# Designing a nanobody against Clp protease

Our target is the Clp protease of Nocardioides, possibly just one domain of it.

Target sequence: MLERFTRNARDVVLRAHEAARAAGAAEVLPAHLFVTLVDTDGTLAVNVLEDLGATREEVRRVVRGLTGHRPMGLSTDDAEALRLLGIDLDDVMRRIDRDLGGAAENETTGPRKVRHARPRFAKASKKVLELSLREAIRLGDGFIGSEHILLGLLRAADPVVIGTLEAFDLKPEDVRRAVEEAERRTG

Starting nanobody, numbered sequentially rather than by an antibody scheme: EVQLVESGGGLVQPGGSLRLSCAASGRPLFYYYIGWFRQAPGQEREFVALIGRSGDKTDYSDSAKGRFTISRDNAKNTVYLQMNSLKPEDTGVYFCAATKRPGSTDYYWGQGTQVTVSS

Backbone model:
Amino acid sequence: MLERFTRNARDVVLRAHEAARAAGAAEVLPAHLFVTLVDTDGTLAVNVLEDLGATREEVRRVVRGLTGHRPMGLSTDDAEALRLLGIDLDDVMRRIDRDLGGAAENETTGPRKVRHARPRFAKASKKVLELSLREAIRLGDGFIGSEHILLGLLRAADPVVIGTLEAFDLKPEDVRRAVEEAERRTG
Amino acid sequence: EVQLVESGGGLVQPGGSLRLSCAASGRPLFYYYIGWFRQAPGQEREFVALIGRSGDKTDYSDSAKGRFTISRDNAKNTVYLQMNSLKPEDTGVYFCAATKRPGSTDYYWGQGTQVTVSS
Repeated sequence: MLERFTRNARDVVLRAHEAARAAGAAEVLPAHLFVTLVDTDGTLAVNVLEDLGATREEVRRVVRGLTGHRPMGLSTDDAEALRLLGIDLDDVMRRIDRDLGGAAENETTGPRKVRHARPRFAKASKKVLELSLREAIRLGDGFIGSEHILLGLLRAADPVVIGTLEAFDLKPEDVRRAVEEAERRTG
Repeated sequence: EVQLVESGGGLVQPGGSLRLSCAASGRPLFYYYIGWFRQAPGQEREFVALIGRSGDKTDYSDSAKGRFTISRDNAKNTVYLQMNSLKPEDTGVYFCAATKRPGSTDYYWGQGTQVTVSS
């Protein structure tokens, strides 16, 4: 699955996973994906949201309010710091890919070592990534970009994502049309 | 940049109706909040109506409430202003305007269409 993801889309998935892990969360939620996606500069997805008047600073502020101010994202600077500490990001990505394949539903088996367990992707987040693939196929794209993750988040209708859009007077349809229009421009 | 062209203005008797249209080109209208403004000779341009990107949220000046209805058709890239029960004080040039941020001064303006309400 992650083989079809662009570098930016894989980075979103990795940083969302690491944000959940660093916060001690049991699961990677759609909100982790959404905040991480918005915090990624230079992508078509972020450019579309800004074109609709939803700047990343304003989106972050709204999401913090909706999630009780829990940390939901990991900046590119924070990801660089993890790399400098010798964390094998390729190995983390391989483990994420196995989790997304759904082969095992285990947490770490040792209860006393649960604090070292990596979070699993929530069922809702796995659905977001599956829908991202379906959106890429629907649009005739041979890759899954951050824009498809955004479309997957919209189709999954996660309450944090929808509530954030409502704060900007946006419906999922507005964002979908904007993504499709922007993709034709950059083509 | 978005380009806006108004139409539908004209001469009408008091109590009459007109429907203004604002057609957009260059960019899709669904990126923007759209407003109608009007300007009588020697007066400042005044707010008439505003509609959100989805069409679910509207706002009207006190003089427009109950008489005017703003609507949008994003598939046709067009916004409308239905004006009923027109009065001589509604006379002026009506402008369509687009913004990403309502309440800002960053508006893209059309050329205007003349509305004259006269007995």

Every structure and binding effect here comes from computation, not measurement.

## Two aspartates on the target, D169 and D51

We begin in the binder's CDR2 with G52->N. The glycine has no side chain to offer, and it only grazes the target's D169. G52->N likely favors complex formation, and by a wide margin. The asparagine hydrogen-bonds to D169, while nearby the binder's S54 goes from resting against the target's K171 to hydrogen-bonding with it. A short amide seems well suited to reaching this carboxylate without crowding the loop. We keep N52, and this becomes our working design.

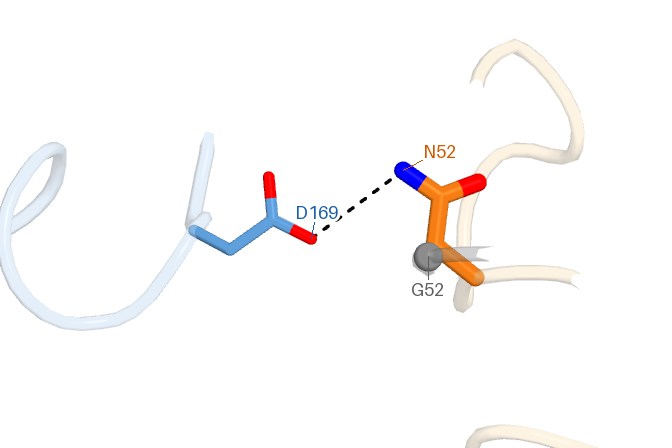
G52->N beside the target's D169, with the old side chain in gray, the new one in orange and target residues in blue. Throughout, dashed lines are the polar contacts of just the one model drawn; the text goes by what most predictions agree on, which may be fewer bonds.

Now let's move to CDR3 and try K100->D. The lysine lies against the target's D51 and forms a salt bridge with it. Once K100->D is introduced, the nanobody is predicted to become a much weaker binder. The aspartate cannot be placed with any confidence, so we have no new contacts to inspect. Presumably, replacing a positive charge with a negative one turns attraction to D51 into repulsion. K100 stays.

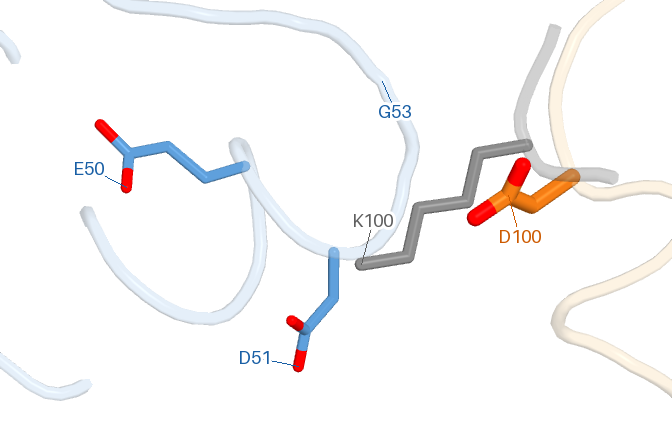
K100->D with the target's E50, D51 and G53.

Back in CDR2, the next trial is N52->R, which replaces the asparagine that hydrogen-bonds to the target's D169. Relative to the working design, N52->R makes the predicted interaction with the target weaker. The arginine does form a salt bridge with D169, but the hydrogen bond between the binder's S54 and the target's K171 disappears. Perhaps the long side chain unsettles its neighbors, so that the charge pair costs more than it brings. We stay with N52.

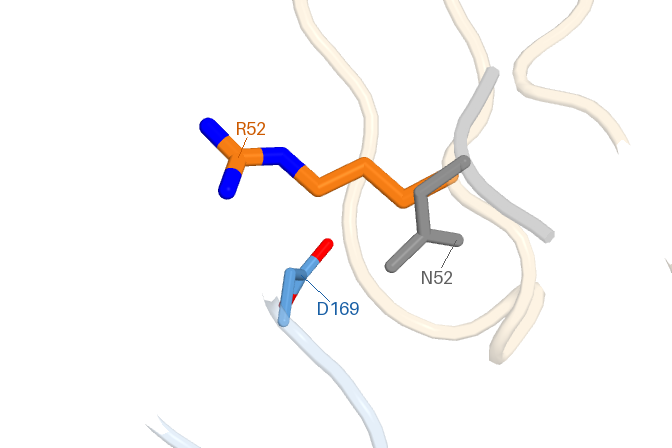
N52->R with the target's D169.

Next comes K100->R, again at the lysine that touches the target's D51 and pairs with its charge. The likely effect of K100->R is that binding gets neither stronger nor weaker. Arginine preserves both the packing and the salt bridge, and adds a hydrogen bond to the backbone of D51. The binder's R101 also comes to rest against the target's G53. Those additions bring no clear gain, which suggests that the positive charge is what counts here. The working design keeps its lysine.

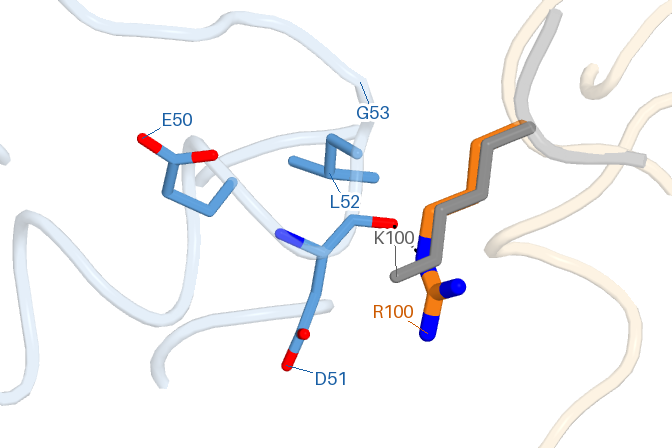
K100->R with the target's E50, D51, L52 and G53.

## CDR1, CDR2 and the target surface from D51 to E181

This trial changes CDR1 with F30->W, Y31->R and Y33->L together. The binder's F30 lies against the target's R177, A178 and E181. Y31 touches the target's D51, L52, A178 and E181, hydrogen-bonding to E181, and Y33 both touches and hydrogen-bonds to D169. As a set, the substitutions likely favor complex formation.

W30 now spreads over the target's L52, D174, R177 and A178. R31 forms salt bridges with D51 and E181, although it also comes near the like charge of the target's R185. L33 keeps the packing on D169 without the hydrogen bond. Elsewhere, the binder's R53 gains a salt bridge and backbone hydrogen bonding with D169, and K100 gains a hydrogen bond to the backbone of D51. In exchange, the binder's K57 loses a salt bridge to D169, P28 leaves E181, and R27 is no longer close to R185. A broader ring and better charge matching are plausible explanations, but this trial cannot divide the credit. We carry all three substitutions forward.

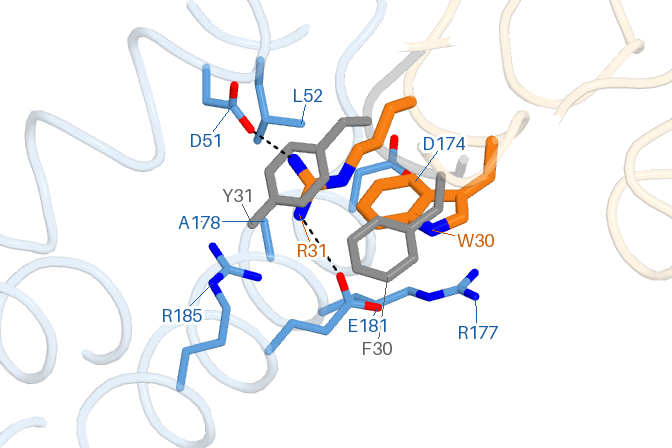
Y31->R and F30->W with the target's D51, L52, D174, R177, A178, E181 and R185.

Now consider R27->L, R31->G and R53->K. In the working design, R27 forms a salt bridge with the target's D51, and R31 with D51 and E181. The binder's R53 hydrogen-bonds to the backbone of the target's L52, F168 and D169, pairs with the charge of D169 and leans on L170. Once these substitutions are introduced, we expect a much weaker binder. None of the new residues has a reliable modelled position. Leucine and glycine cannot form salt bridges, and lysine cannot spread hydrogen bonds as widely as arginine can. Any of these could be responsible, and we keep the arginines.

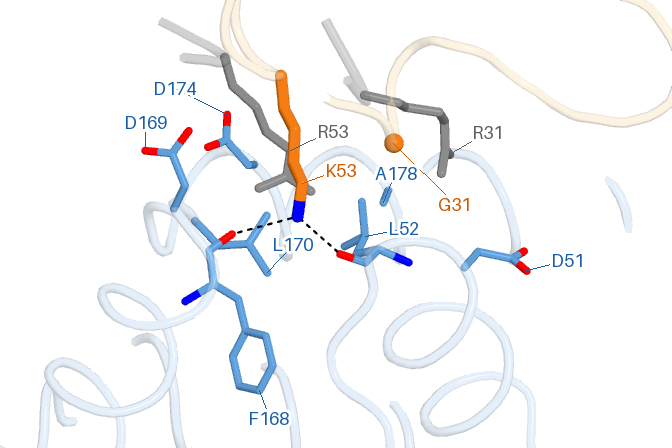
R53->K and R31->G with the target's D51, L52, F168, D169, L170, D174 and A178.

Let's take a single substitution in CDR2, S54->I. The serine's hydroxyl hydrogen-bonds to the target's K171. Relative to the working design, S54->I makes the modelled interaction much weaker. Where the isoleucine would sit is uncertain. It has no way to replace the hydrogen bond, and a branched, greasy side chain is probably a poor neighbor for the target's charged K171 and D174. We leave S54 in place.

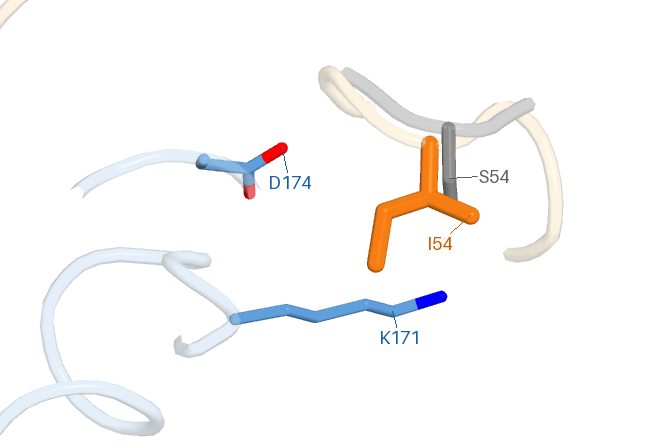
S54->I, laid onto the earlier design's pose, with the target's K171 and D174.

The next trial combines L33->S, N52->Y and R53->I. All of the old residues meet the target's D169: L33 by packing, N52 by packing and hydrogen bonding, and R53 through its salt bridge and the backbone bonds that extend to the target's L52 and F168. The likely effect of this combination is that binding gets far weaker. No dependable arrangement emerges for the new side chains. Serine offers less surface, tyrosine may be too bulky, and isoleucine has neither charge nor side-chain donors. We cannot single out one cause, though disturbing so much around D169 is a reasonable suspect. The working design is unchanged.

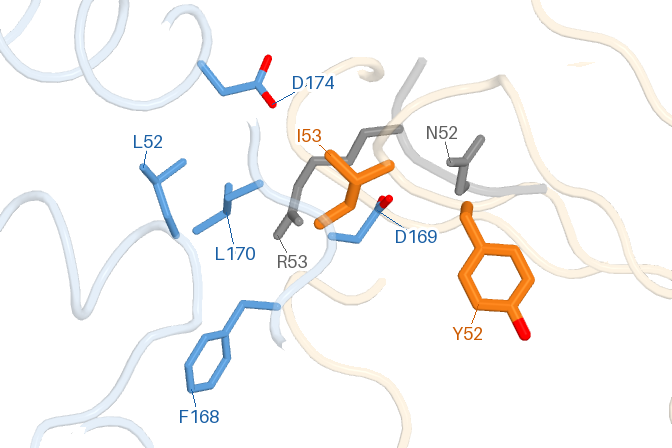
R53->I and N52->Y, laid onto the earlier design's pose, with the target's L52, F168, D169, L170 and D174.

## Around the target's F168 and K171

In CDR3 we try P102->V. The proline nestles against the target's F168 and D169. P102->V likely disfavors complex formation. The valine makes no lasting contact with the target, and a new contact between the binder's K100 and the target's L52 does not make up for it. Valine is similar in size and also nonpolar, so the difference may lie in the proline ring, which restrains the backbone and could hold the loop against the surface. We retain P102.

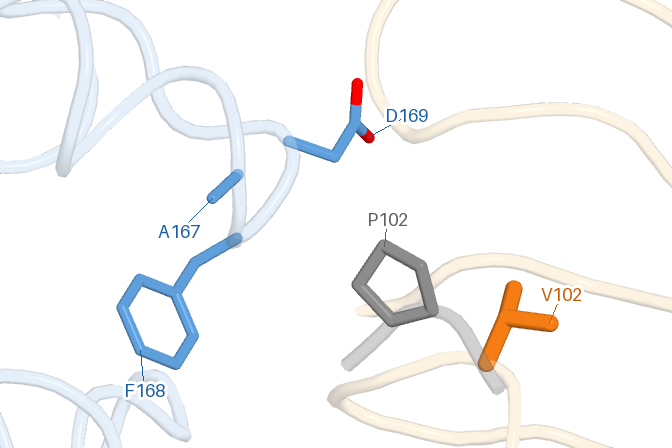
P102->V with the target's A167, F168 and D169.

We return to the serine that hydrogen-bonds to the target's K171, this time with S54->H. Once S54->H is introduced, the nanobody becomes a tighter binder in the prediction. The histidine lies against K171 and hydrogen-bonds to the target's D174, although the binder's D56 loses its salt bridge to K171. Histidine seems to supply what isoleucine could not: along with a surface to pack with, it has a polar group for this charged patch. H54 joins the working design.

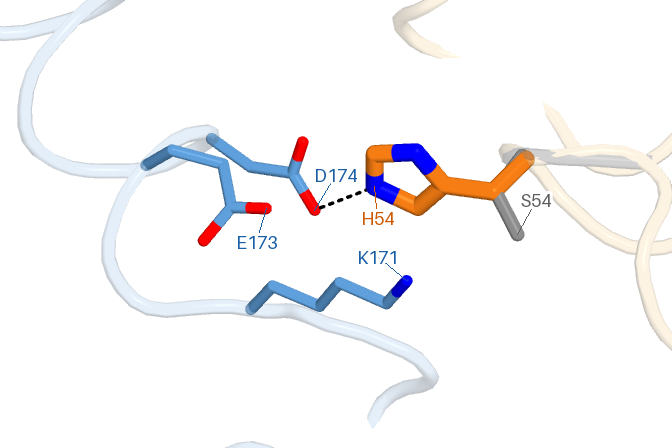
S54->H with the target's K171, E173 and D174.

## The patches at the target's D51 and D174

Over in CDR1, we try R27->T. The arginine reaches the target's D51 and forms a salt bridge. Relative to the working design, R27->T is expected to make the interaction much weaker. Threonine finds no stable contact with the target, and the binder's R101 settling against the target's G53 does not compensate. A short, neutral side chain apparently lacks the reach and charge this position needs. We keep R27.

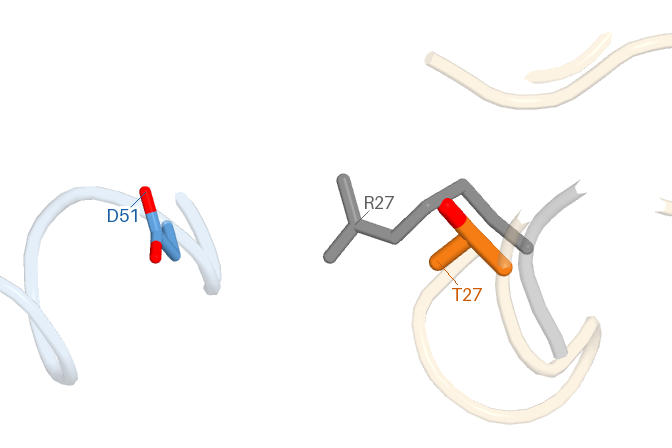
R27->T with the target's D51.

Next, R31->Y restores the residue we started with. The arginine pairs with the target's D51 and E181, while sitting close to the positive R185. The likely effect of R31->Y is that binding gets weaker. Tyrosine packs against the target's D51 and L52 and hydrogen-bonds to E181, but the salt bridges are gone. This isolates one member of the earlier CDR1 set: in the present background, arginine is preferred, probably because attraction to the carboxylates outweighs repulsion from R185. R31 stays.

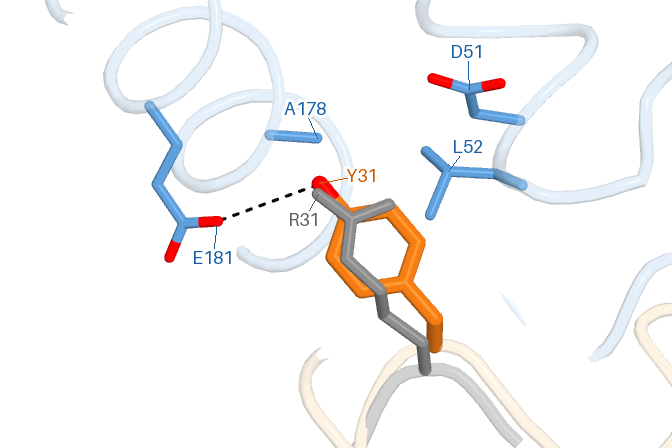
R31->Y with the target's D51, L52, A178 and E181.

In CDR2 we now try H54->F. The histidine rests on the target's K171 and hydrogen-bonds to D174. H54->F likely disfavors complex formation, and strongly. The model gives no trustworthy placement for the phenylalanine. Its ring lacks the nitrogens that let histidine hydrogen-bond, so, taken with the isoleucine result, this suggests that nonpolar bulk does not suit the site. We hold on to H54.

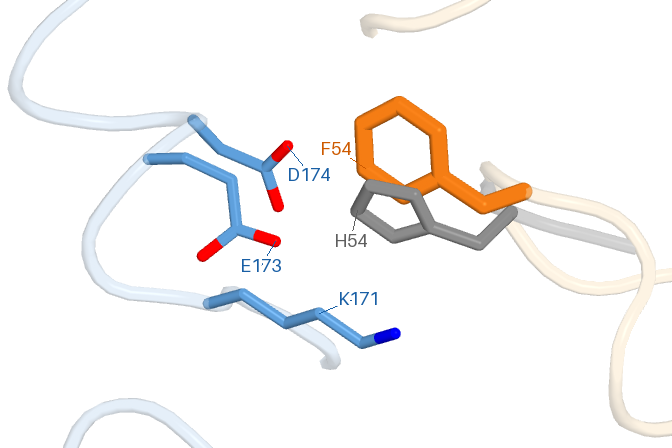
H54->F, laid onto the earlier design's pose, with the target's K171, E173 and D174.

Here is another CDR1 combination: R27->K, R31->K and L33->F. R27 pairs with the target's D51, R31 with D51 and E181, and L33 lies against D169. Once these are introduced, the nanobody is predicted to be a far weaker binder.

K27 has no persistent contact with the target. K31 keeps the salt bridge to D51 and touches the target's L52, as K100 now does too, but it no longer pairs with E181. F33 still meets D169, while the binder's R53 loses its salt bridge, its packing and some hydrogen bonding with that aspartate. The net charge is unchanged, so shape probably matters: lysine may not match arginine's reach, or phenylalanine may crowd R53. We cannot separate these possibilities, and none of the substitutions is kept.

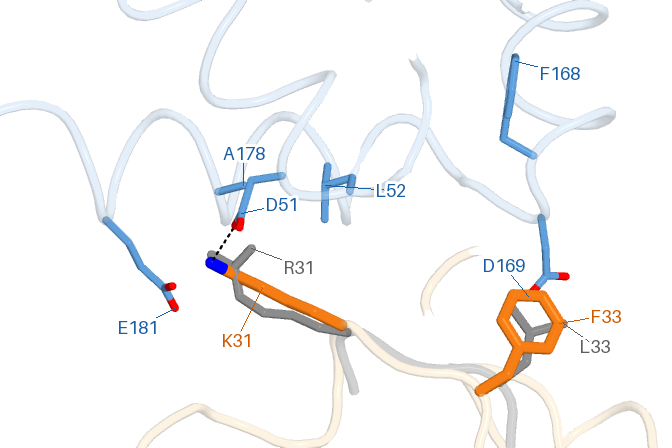
R31->K and L33->F with the target's D51, L52, F168, D169, A178 and E181.

We turn to H54->N, again replacing the ring that touches the target's K171 and hydrogen-bonds to D174. Relative to the working design, H54->N makes the computed interaction weaker. Asparagine still lies against K171, but the hydrogen bond to D174 is lost. Being polar may be why it fares better than phenylalanine, yet it seems to lack the reach or geometry of histidine. H54 remains.

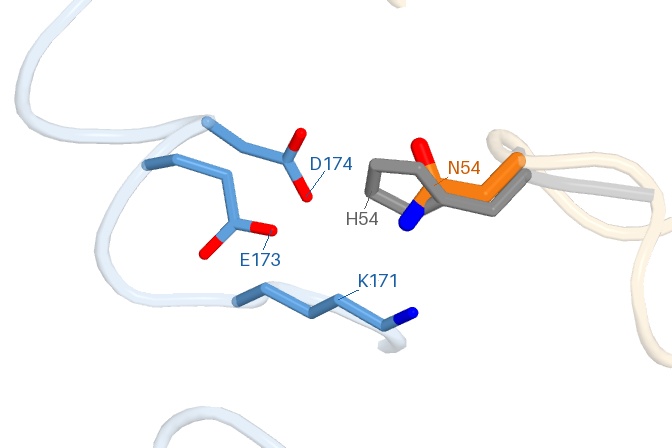
H54->N with the target's K171, E173 and D174.

## What this target wants from a binder

The best design overall carries F30->W, Y31->R, Y33->L, G52->N and S54->H. Its interface is modelled with confidence, and it is predicted to bind far more strongly than the starting nanobody.

Final sequence: EVQLVESGGGLVQPGGSLRLSCAASGRPLWRYLIGWFRQAPGQEREFVALINRHGDKTDYSDSAKGRFTISRDNAKNTVYLQMNSLKPEDTGVYFCAATKRPGSTDYYWGQGTQVTVSS

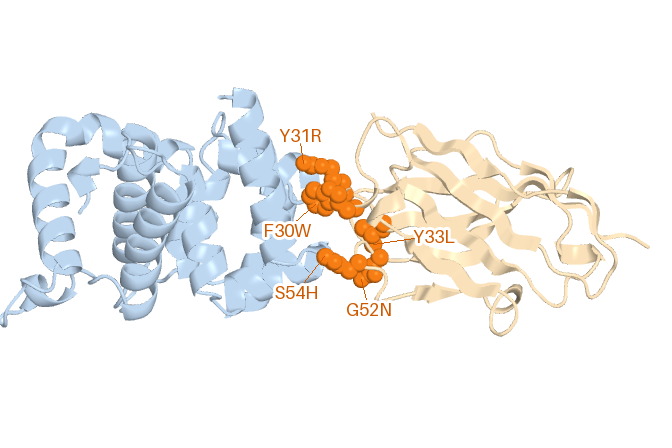
The whole final complex, with the target in pale blue, the binder in pale orange and the side chains that differ from the start as orange spheres.

The predictions favor long, positive side chains around the target's D51: arginine at binder positions 27 and 31, the latter also reaching E181, and lysine or arginine at 100. The binder's R101 adds a salt bridge to the target's E58, though it is never varied here.

Around the target's D169, they favor a compact hydrogen-bonding asparagine at binder position 52, and proline at 102 against the target's F168. The binder's R53 grips the target's backbone here, L33 packs on D169, and W30 covers the target's L52, D174 and R177, but the support for these three comes only from combined substitutions. At position 54, histidine does best of the residues tried, apparently by packing on K171 while hydrogen-bonding to D174.

The predictions argue against a negative charge at 100, a short neutral residue at 27 and nonpolar side chains at 54. They also caution against adding arginine wherever the target is acidic: at position 52 it gains a salt bridge and still lowers the predicted affinity.